Nanobody mutations against a Bacillales MarR-type protein

Target, an HTH MarR-type domain-containing protein from Bacillales (possibly one domain of it): MLNTYIKECLYFTANRLSRVITKMAEDEFAASGLSPTYAYLLMAVYEKEGISQKELGEILHLQPSTVTRLVEKLAVKGLVYNRVEGRMSLIYTTDKGKALEKVIHECWMNLRSRYGAILGHAEGDELSLRLYEVSDQLENKD

Starting nanobody (VHH): QVQLVESGGGLVQPGRSLRLSCAASGYTFSEHEYAWYRQAPGKQRELVASINHKDFPYYADSVKGRFTISRDNGKNTVYLQMNSLKPEDTAVYYCNVIGTDYWGQGTQVTVSS

Modelled complex:
């Protein structure tokens, strides 16, 4: 009876997985000096210098208030700056922020390699993609 | 639709070098990350090296300083230069597009005296 509730519902299994993978991510991203959440925001800016805060929220699947707080924290750390162009706040990396790009990519690869060694590398990639697709389906059906 | 073809494997003595190539077709080569994996008999496939779309390399600890990954976007090819080869490097080496189920057929590397 209790095993059914624990094992057969996405609420429990997804939240448990989230806690496990978050711990691993925190360990691996420590070398960047950033938590994984801040590192992912920088990764998005590296891919598009001048990305808007709206685009950041869409790509990272974050609420606007969350994006604002993260951008402000990174700006205080001297890693990003913004420019206002018309109605848009556009986000750019500083030289200090850009200098972290290689380390952040290495942290990301270390994380993937760590769980890939446990699950199987192809299996880990398939699970990651499936979780993204399921999240997209559940969000967009409402 | 995507094809990955590895080449350059062979039998070599310890301390020698090999260069593997992975030719990619049917894909926008420059936009993707590529990885080399290897699998020895009876062992799990393991990541060896990768290179992203900005030419940032990654290396497993076991190969750092000995192997160099590179890419040539003009030839749609990823390379793995393997120097100072050891018997422990003996494996089938596979090319992969990171995040996908696209794998090459593999090329055998055997390091023995």
């Amino acid at each position: 009876m209790l095993n059914t509730y624990i094992k057969e519902c996405l609420y429990f299994t997804a939240n448990r997985l989230s806690r496990v993978i978050t711990k691993m991510a925190e360990d691996e991203f420590a070398a960047s000096g950033l938590s994984p959440t801040y590192a992912y925001l920088l990764m998005a800016v590296y891919e598009k210098e001048g990305i808007s805060q709206k685009e950041l929220g869409e790509i990272l699947h974050l609420q606007p208030s969350t994006v604002t707080r993260l951008v402000e924290k990174l700006a205080v750390k001297g890693l990003v700056y913004n420019r206002v162009e018309g109605r848009m706040s556009l986000i750019y990396t500083t030289d200090k922020g850009k200098a972290l790009e290689k380390v952040i990519h290495e942290c990301w690869m270390n994380l993937r390699s760590r769980y890939g060694a446990i699950l199987g590398h192809a299996e880990g990639d398939e699970l990651s993609l499936r979780l993204y697709e399921v999240s997209d389906q559940l969000e967009n059906k409402d | 639709q995507v094809q990955l073809v590895e080449s350059g494997g062979g039998l070599v003595q310890p301390g020698r070098s090999l260069r593997l190539s992975c030719a990619a077709s049917g894909y926008t080569f420059s936009e993707h990350e590529y990885a080399w994996y290897r699998q020895a008999p009876g062992k799990q496939r393991e990541l060896v090296a990768s290179i992203n779309h900005k030419d940032f390399p990654y290396y497993a600890d076991s190969v750092k300083g000995r192997f160099t990954i590179s890419r040539d976007n003009g030839k749609n090819t990823v390379y793995l230069q393997m120097n100072s080869l050891k018997p422990e490097d003996t494996a089938v080496y596979y090319c992969n597009v990171i995040g996908t189920d696209y794998w090459g057929q593999g090329t055998q590397v055997t390091v023995s005296s």

The site lay on the target's helices. Numbering is sequential along each chain, without an antibody scheme. All structures and binding outcomes here were computed, and none came from experiment.

The nanobody's CDR2 made most of the starting contacts. N52 rested on target H105, F56 on target E101, K102 and H105, and Y58 on target E106, M109 and N110. H53 hydrogen-bonded to target E47, while K54 bonded to the backbone of target Y46 and formed a salt bridge with E101. E33 in CDR1 hydrogen-bonded to target H105. In CDR3, I98 touched target M109 and D101 lay near the like-charged target E126. From the framework, Y37 met target H121 and K64 paired with target E106.

Mutations are all in the nanobody. Each variant was built on and compared with the reference, the best design up to that point, initially the starting nanobody.

Variant 1. N52G and F56R, both in CDR2, sharply decreased predicted affinity. The complex could not be modelled reliably. Both original side chains had rested on target H105, so deleting one and replacing the other's ring with a flexible, charged chain probably left it poorly covered.

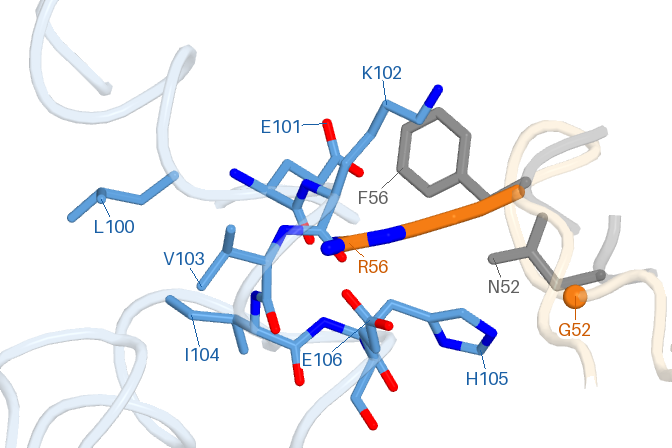
F56R and N52G overlaid on the earlier pose near target E101, K102 and H105, with old side chains gray, new ones orange and target residues blue. These views use one predicted model apiece and draw its polar contacts as dashes; the text counts only contacts that most of the models share.

Variant 2. With Y58D in CDR2 and I98E in CDR3, predicted affinity decreased greatly. No dependable pose emerged. Two acids replaced the side chains covering the nonpolar target M109, and D58 may also have been repelled by target E106.

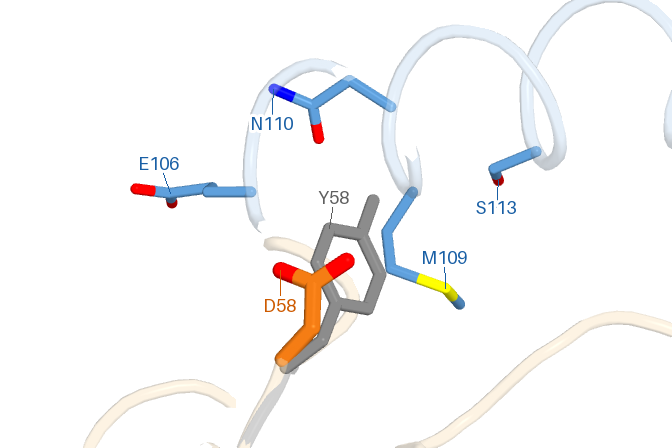
Y58D overlaid on the earlier pose, beside target E106, M109 and N110.

Variant 3. Y58A with I98Y caused a large decrease in predicted affinity. The nanobody's placement became uncertain. Alanine could supply neither Y58's broad surface nor its hydrogen bond to target N110, and tyrosine may have been too bulky beside target M109.

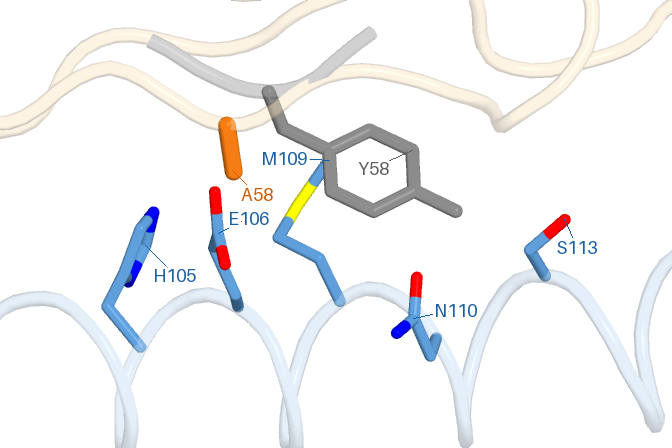
Y58A with target E106, M109 and N110.

Variant 4. Predicted affinity decreased steeply with N52V and Y58M. Again the pose was unresolved. Two polar groups in CDR2 became nonpolar, and methionine offered no flat ring for target M109 and little prospect of bonding to N110.

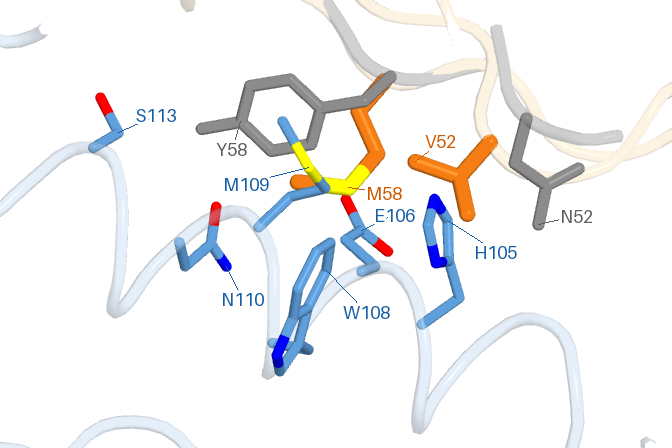
Y58M and N52V overlaid on the earlier pose, near target H105, M109 and N110.

Variant 5. I98N alone decreased predicted affinity. The model no longer settled on a pose. Asparagine is close to isoleucine in size but polar, which suggests that the contact with target M109 depended on a hydrophobic partner.

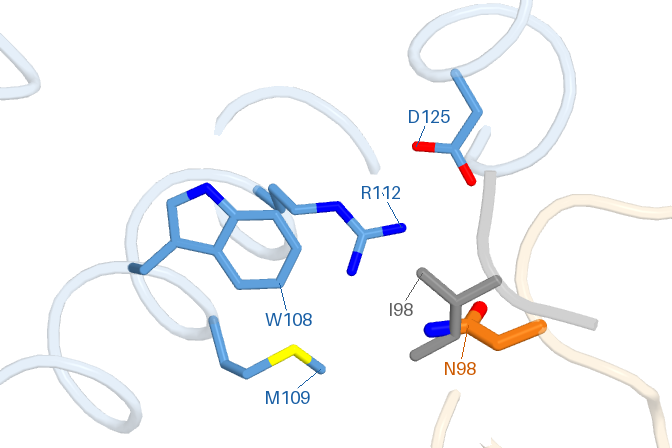
I98N with target W108, M109 and R112.

Variant 6. Combining Y58H and I98Q decreased predicted affinity by a wide margin. With no trustworthy pose, the new contacts were unknown. A smaller ring and an amide plausibly made too polar a cover for target M109.

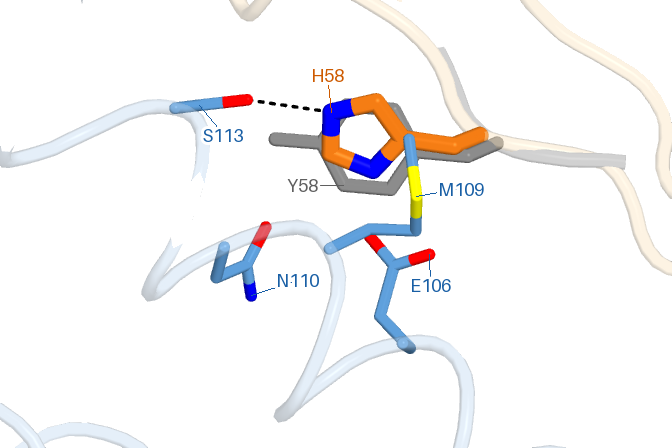
Y58H with target E106, M109 and N110.

Variant 7. E31D in CDR1, together with Y58W, increased predicted affinity. Tryptophan kept the packing against target E106 and M109 and the hydrogen bond to N110, while trading packing on N110 for S113. Its larger ring, which still carries a hydrogen-bond donor, was the likelier cause, since neither residue at 31 made a lasting contact, but the two were not tested separately. This variant became the reference.

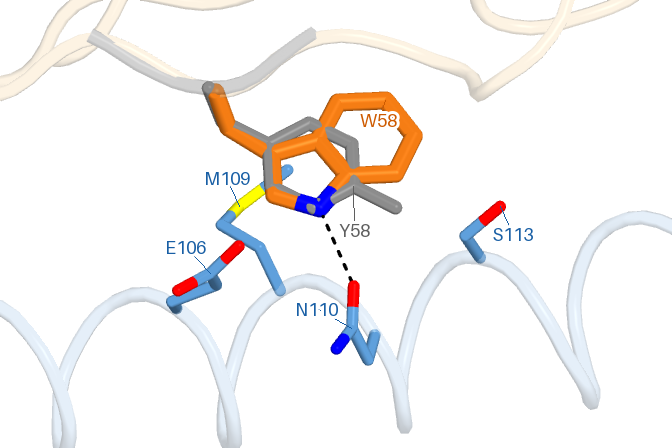
Y58W with target E106, M109, N110 and S113.

Variant 8. F56Y and W58F decreased predicted affinity. Y56 gained a hydrogen bond to target E101 but left H105. F58, which has no donor, lost the bond to target N110 and the packing on E106 and S113, touching only M109 and N110. The new bond apparently did not offset these losses.

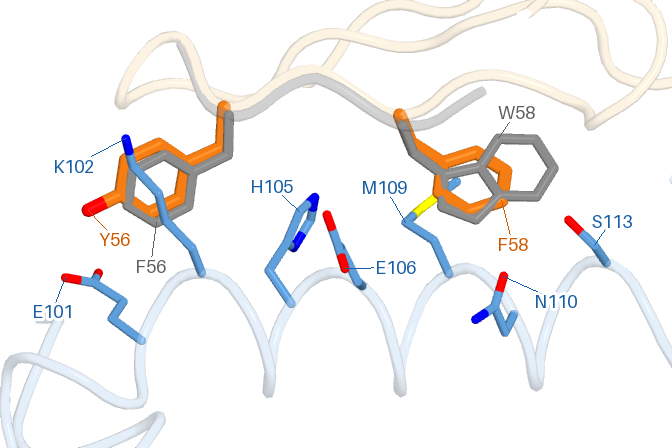
W58F and F56Y with target E101, H105, M109 and N110.

Variant 9. A large decrease in predicted affinity followed S50T and N52Y in CDR2. No pose could be assigned with confidence. S50 had only grazed target M109 and N52 had lain against H105, so enlarging both may have crowded that helix.

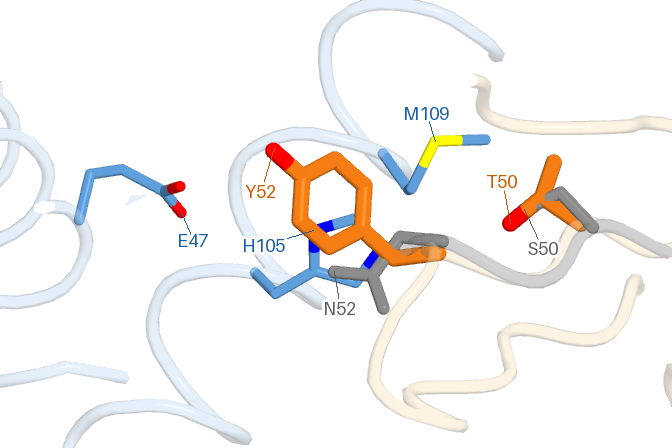
N52Y and S50T overlaid on the earlier pose, near target E47, H105 and M109.

Variant 10. Predicted affinity increased with H32R in CDR1 and I98L. Where isoleucine had touched only target M109, leucine also reached W108 and R112. It branches farther from the backbone, which may have fitted this patch better. Position 32 had no persistent contact before or after, though an indirect contribution was not excluded. Both mutations entered the reference.

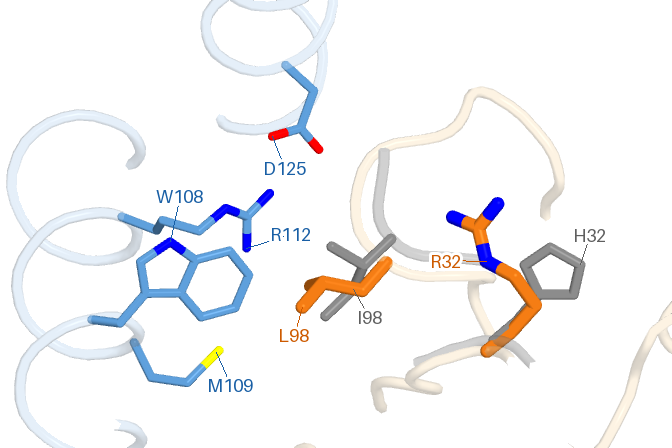
I98L and H32R, with target W108, M109 and R112.

Variant 11. D101S in CDR3 increased predicted affinity. Neither side chain made a steady contact, so contacts did not explain the gain. Removing a negative charge may have helped near an acidic surface, given that D101 had approached target E126 in the starting model. The mutation was carried forward.

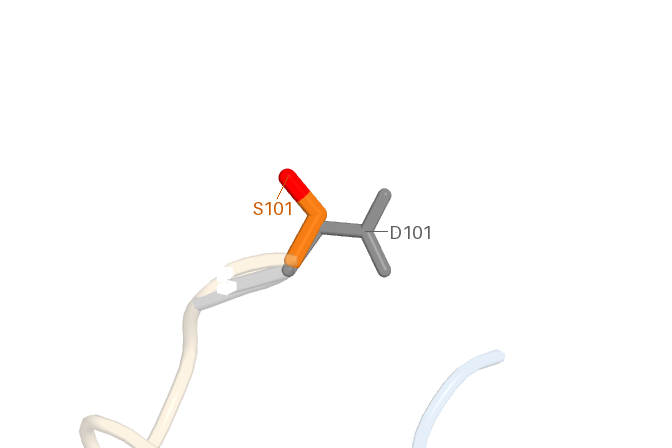
D101S, with no target residue close enough to be drawn.

Variant 12. E33A with F56Y strongly decreased predicted affinity. Alanine gave up the hydrogen bond to target H105, and nanobody L98 lost contact with target W108. Y56 kept all of phenylalanine's packing and added a bond to target E101. This pointed toward the loss of E33, although F56Y was never tested alone.

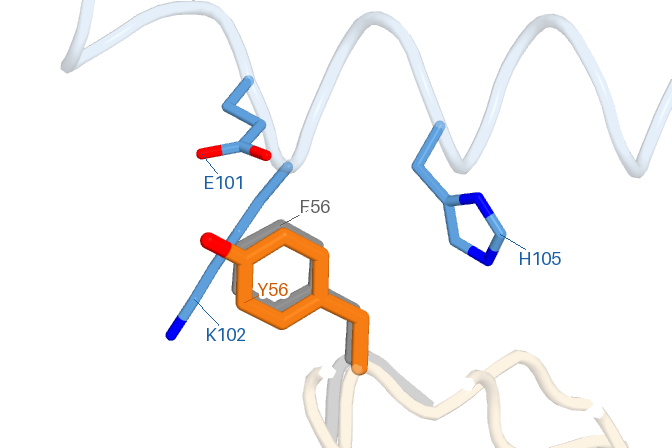
F56Y with target E101, K102 and H105.

Variant 13. D55G in CDR2, paired with W58Y, decreased predicted affinity. The restored tyrosine still bonded to target N110 but no longer reached S113, consistent with a preference for the larger ring. Position 55 made no regular contact either way, though glycine could have loosened the loop.

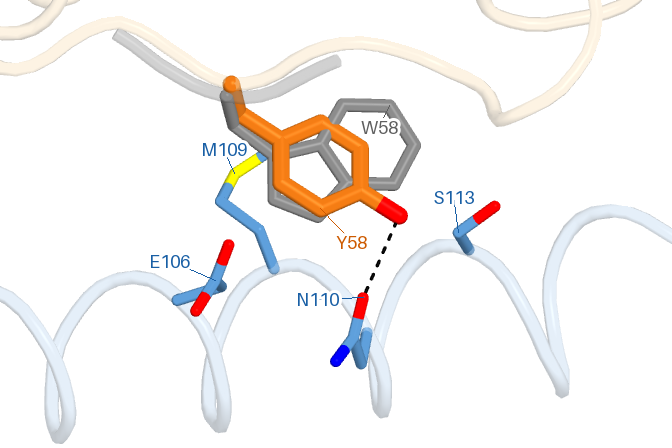
W58Y with target E106, M109, N110 and S113.

Variant 14. Under N52G and L98K, predicted affinity decreased severely. The binding pose was left undefined. Glycine removed a side chain from target H105, while lysine would have put a positive charge against the hydrophobic target W108 and M109 and the like-charged R112.

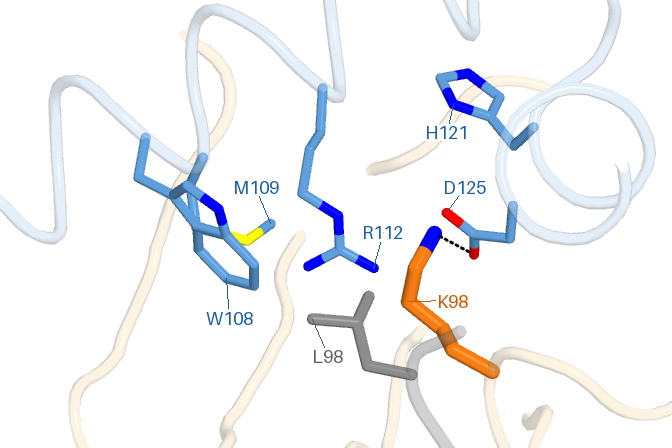
L98K with target W108, M109 and R112.

Variant 15. S50W and N52L produced a steep decrease in predicted affinity. The prediction gave no credible pose. Tryptophan may not have fitted where serine just brushed target M109, and leucine removed the polar amide beside target H105.

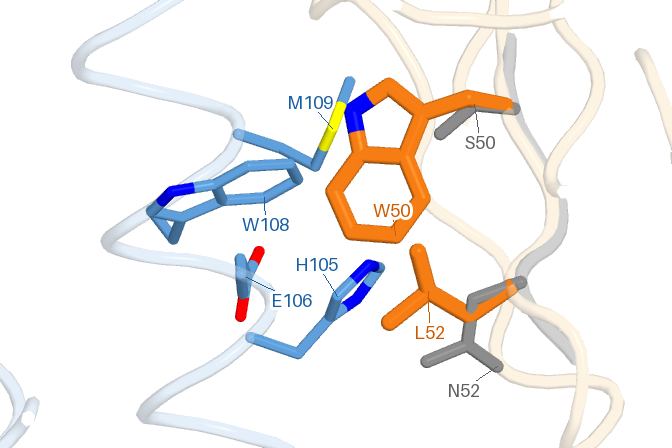
S50W and N52L overlaid on the earlier pose, near target H105, W108 and M109.

Variant 16. L98M and G99V in CDR3 decreased predicted affinity. Methionine kept target M109 but lost W108 and R112. Glycine had skimmed target R112, D125 and L129, whereas valine packed against L129. Nanobody E33 also lost its bond to target H105, suggesting that the altered loop shifted the wider interface.

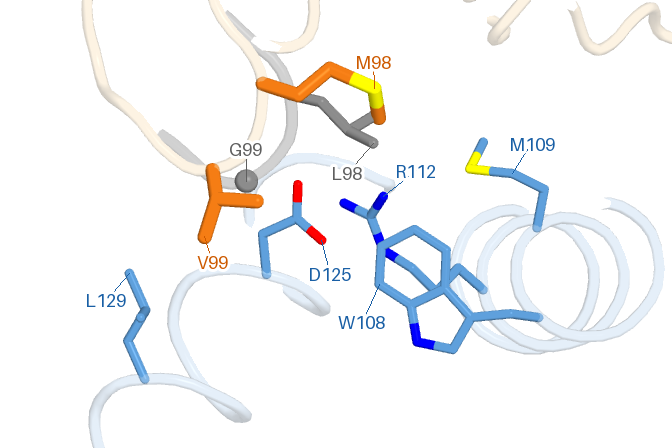
L98M and G99V with target W108, M109, R112 and L129.

Variant 17. On its own, N52Y decreased predicted affinity. Tyrosine stayed against target H105 and formed a hydrogen bond to E47, but nanobody H53 lost its own bond to that residue. The larger side chain seemed to displace a neighbour's interaction for no net benefit.

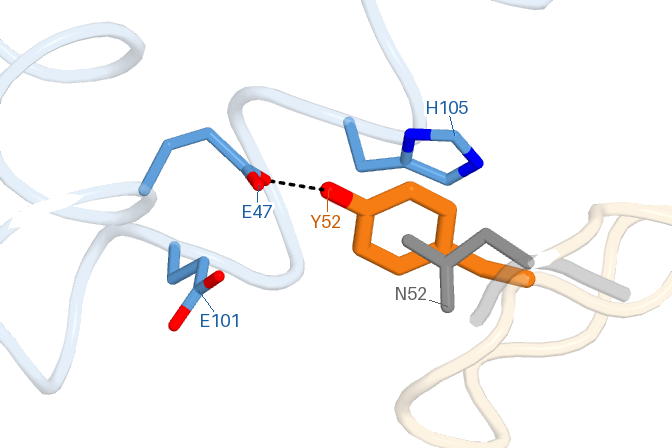
N52Y with target E47, E101 and H105.

Variant 18. G99R and T100I in CDR3 decreased predicted affinity greatly. R99 packed against target D125 and made a backbone hydrogen bond with it, but sat near the positive target R112. Position 100 exchanged a faint contact with target D125 for one with A122. Nanobody L98 came away from target W108 and M109, and E33 lost its bond to H105, perhaps because bulk and repulsion moved the loop.

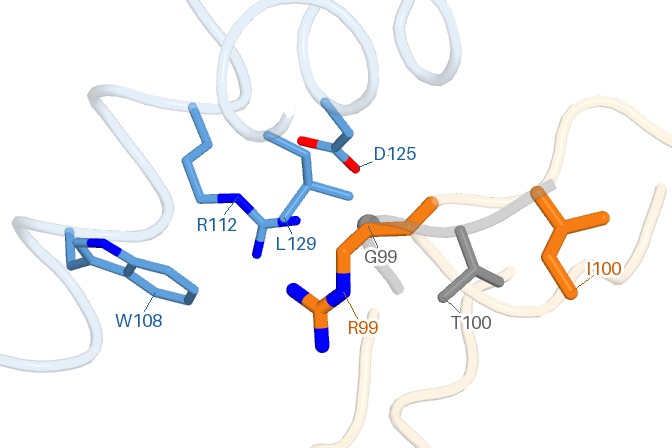
G99R and T100I with target W108, R112, D125 and L129.

The best design overall was variant 11, carrying E31D, H32R, Y58W, I98L and D101S. Its predicted affinity was far higher than the starting nanobody's, and its interface was modelled with moderate confidence.

Final sequence: QVQLVESGGGLVQPGRSLRLSCAASGYTFSDREYAWYRQAPGKQRELVASINHKDFPWYADSVKGRFTISRDNGKNTVYLQMNSLKPEDTAVYYCNVLGTSYWGQGTQVTVSS

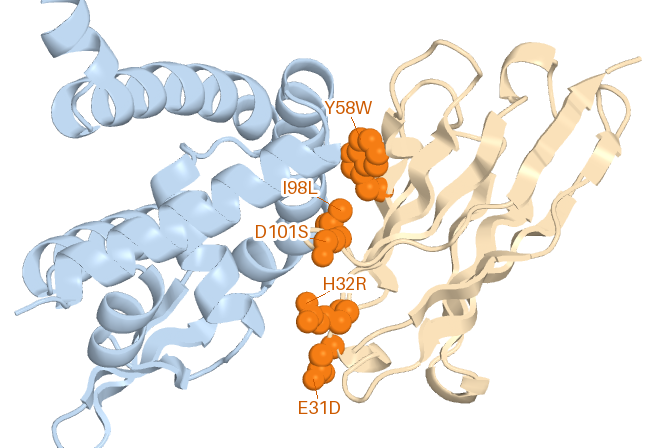
The final complex, with the target pale blue, the nanobody pale orange and side chains that differ from the start as orange spheres.

Against this target, the predictions favor covering the helical face around M109 with two nanobody side chains. Position 58 did best with tryptophan, a large ring that spanned target E106, M109 and S113 and could hydrogen-bond to N110. Position 98 did best with leucine, a branched hydrophobic residue that reached target W108, M109 and R112.

Around target H105, they favor keeping E33 as a hydrogen-bond partner, the compact N52 and the aromatic F56. Nanobody H53, K54 and K64 supplied polar partners for target E47, E101 and E106, and Y37 packed against target H121, but none of these four was varied. Serine was preferred to aspartate at nanobody position 101.

The predictions argue against polar or charged residues at 98, smaller residues at 58, and added bulk at 50, 52 or 99, though most of that evidence came from paired mutations. New hydrogen bonds did not raise predicted affinity in variants that also lost established contacts.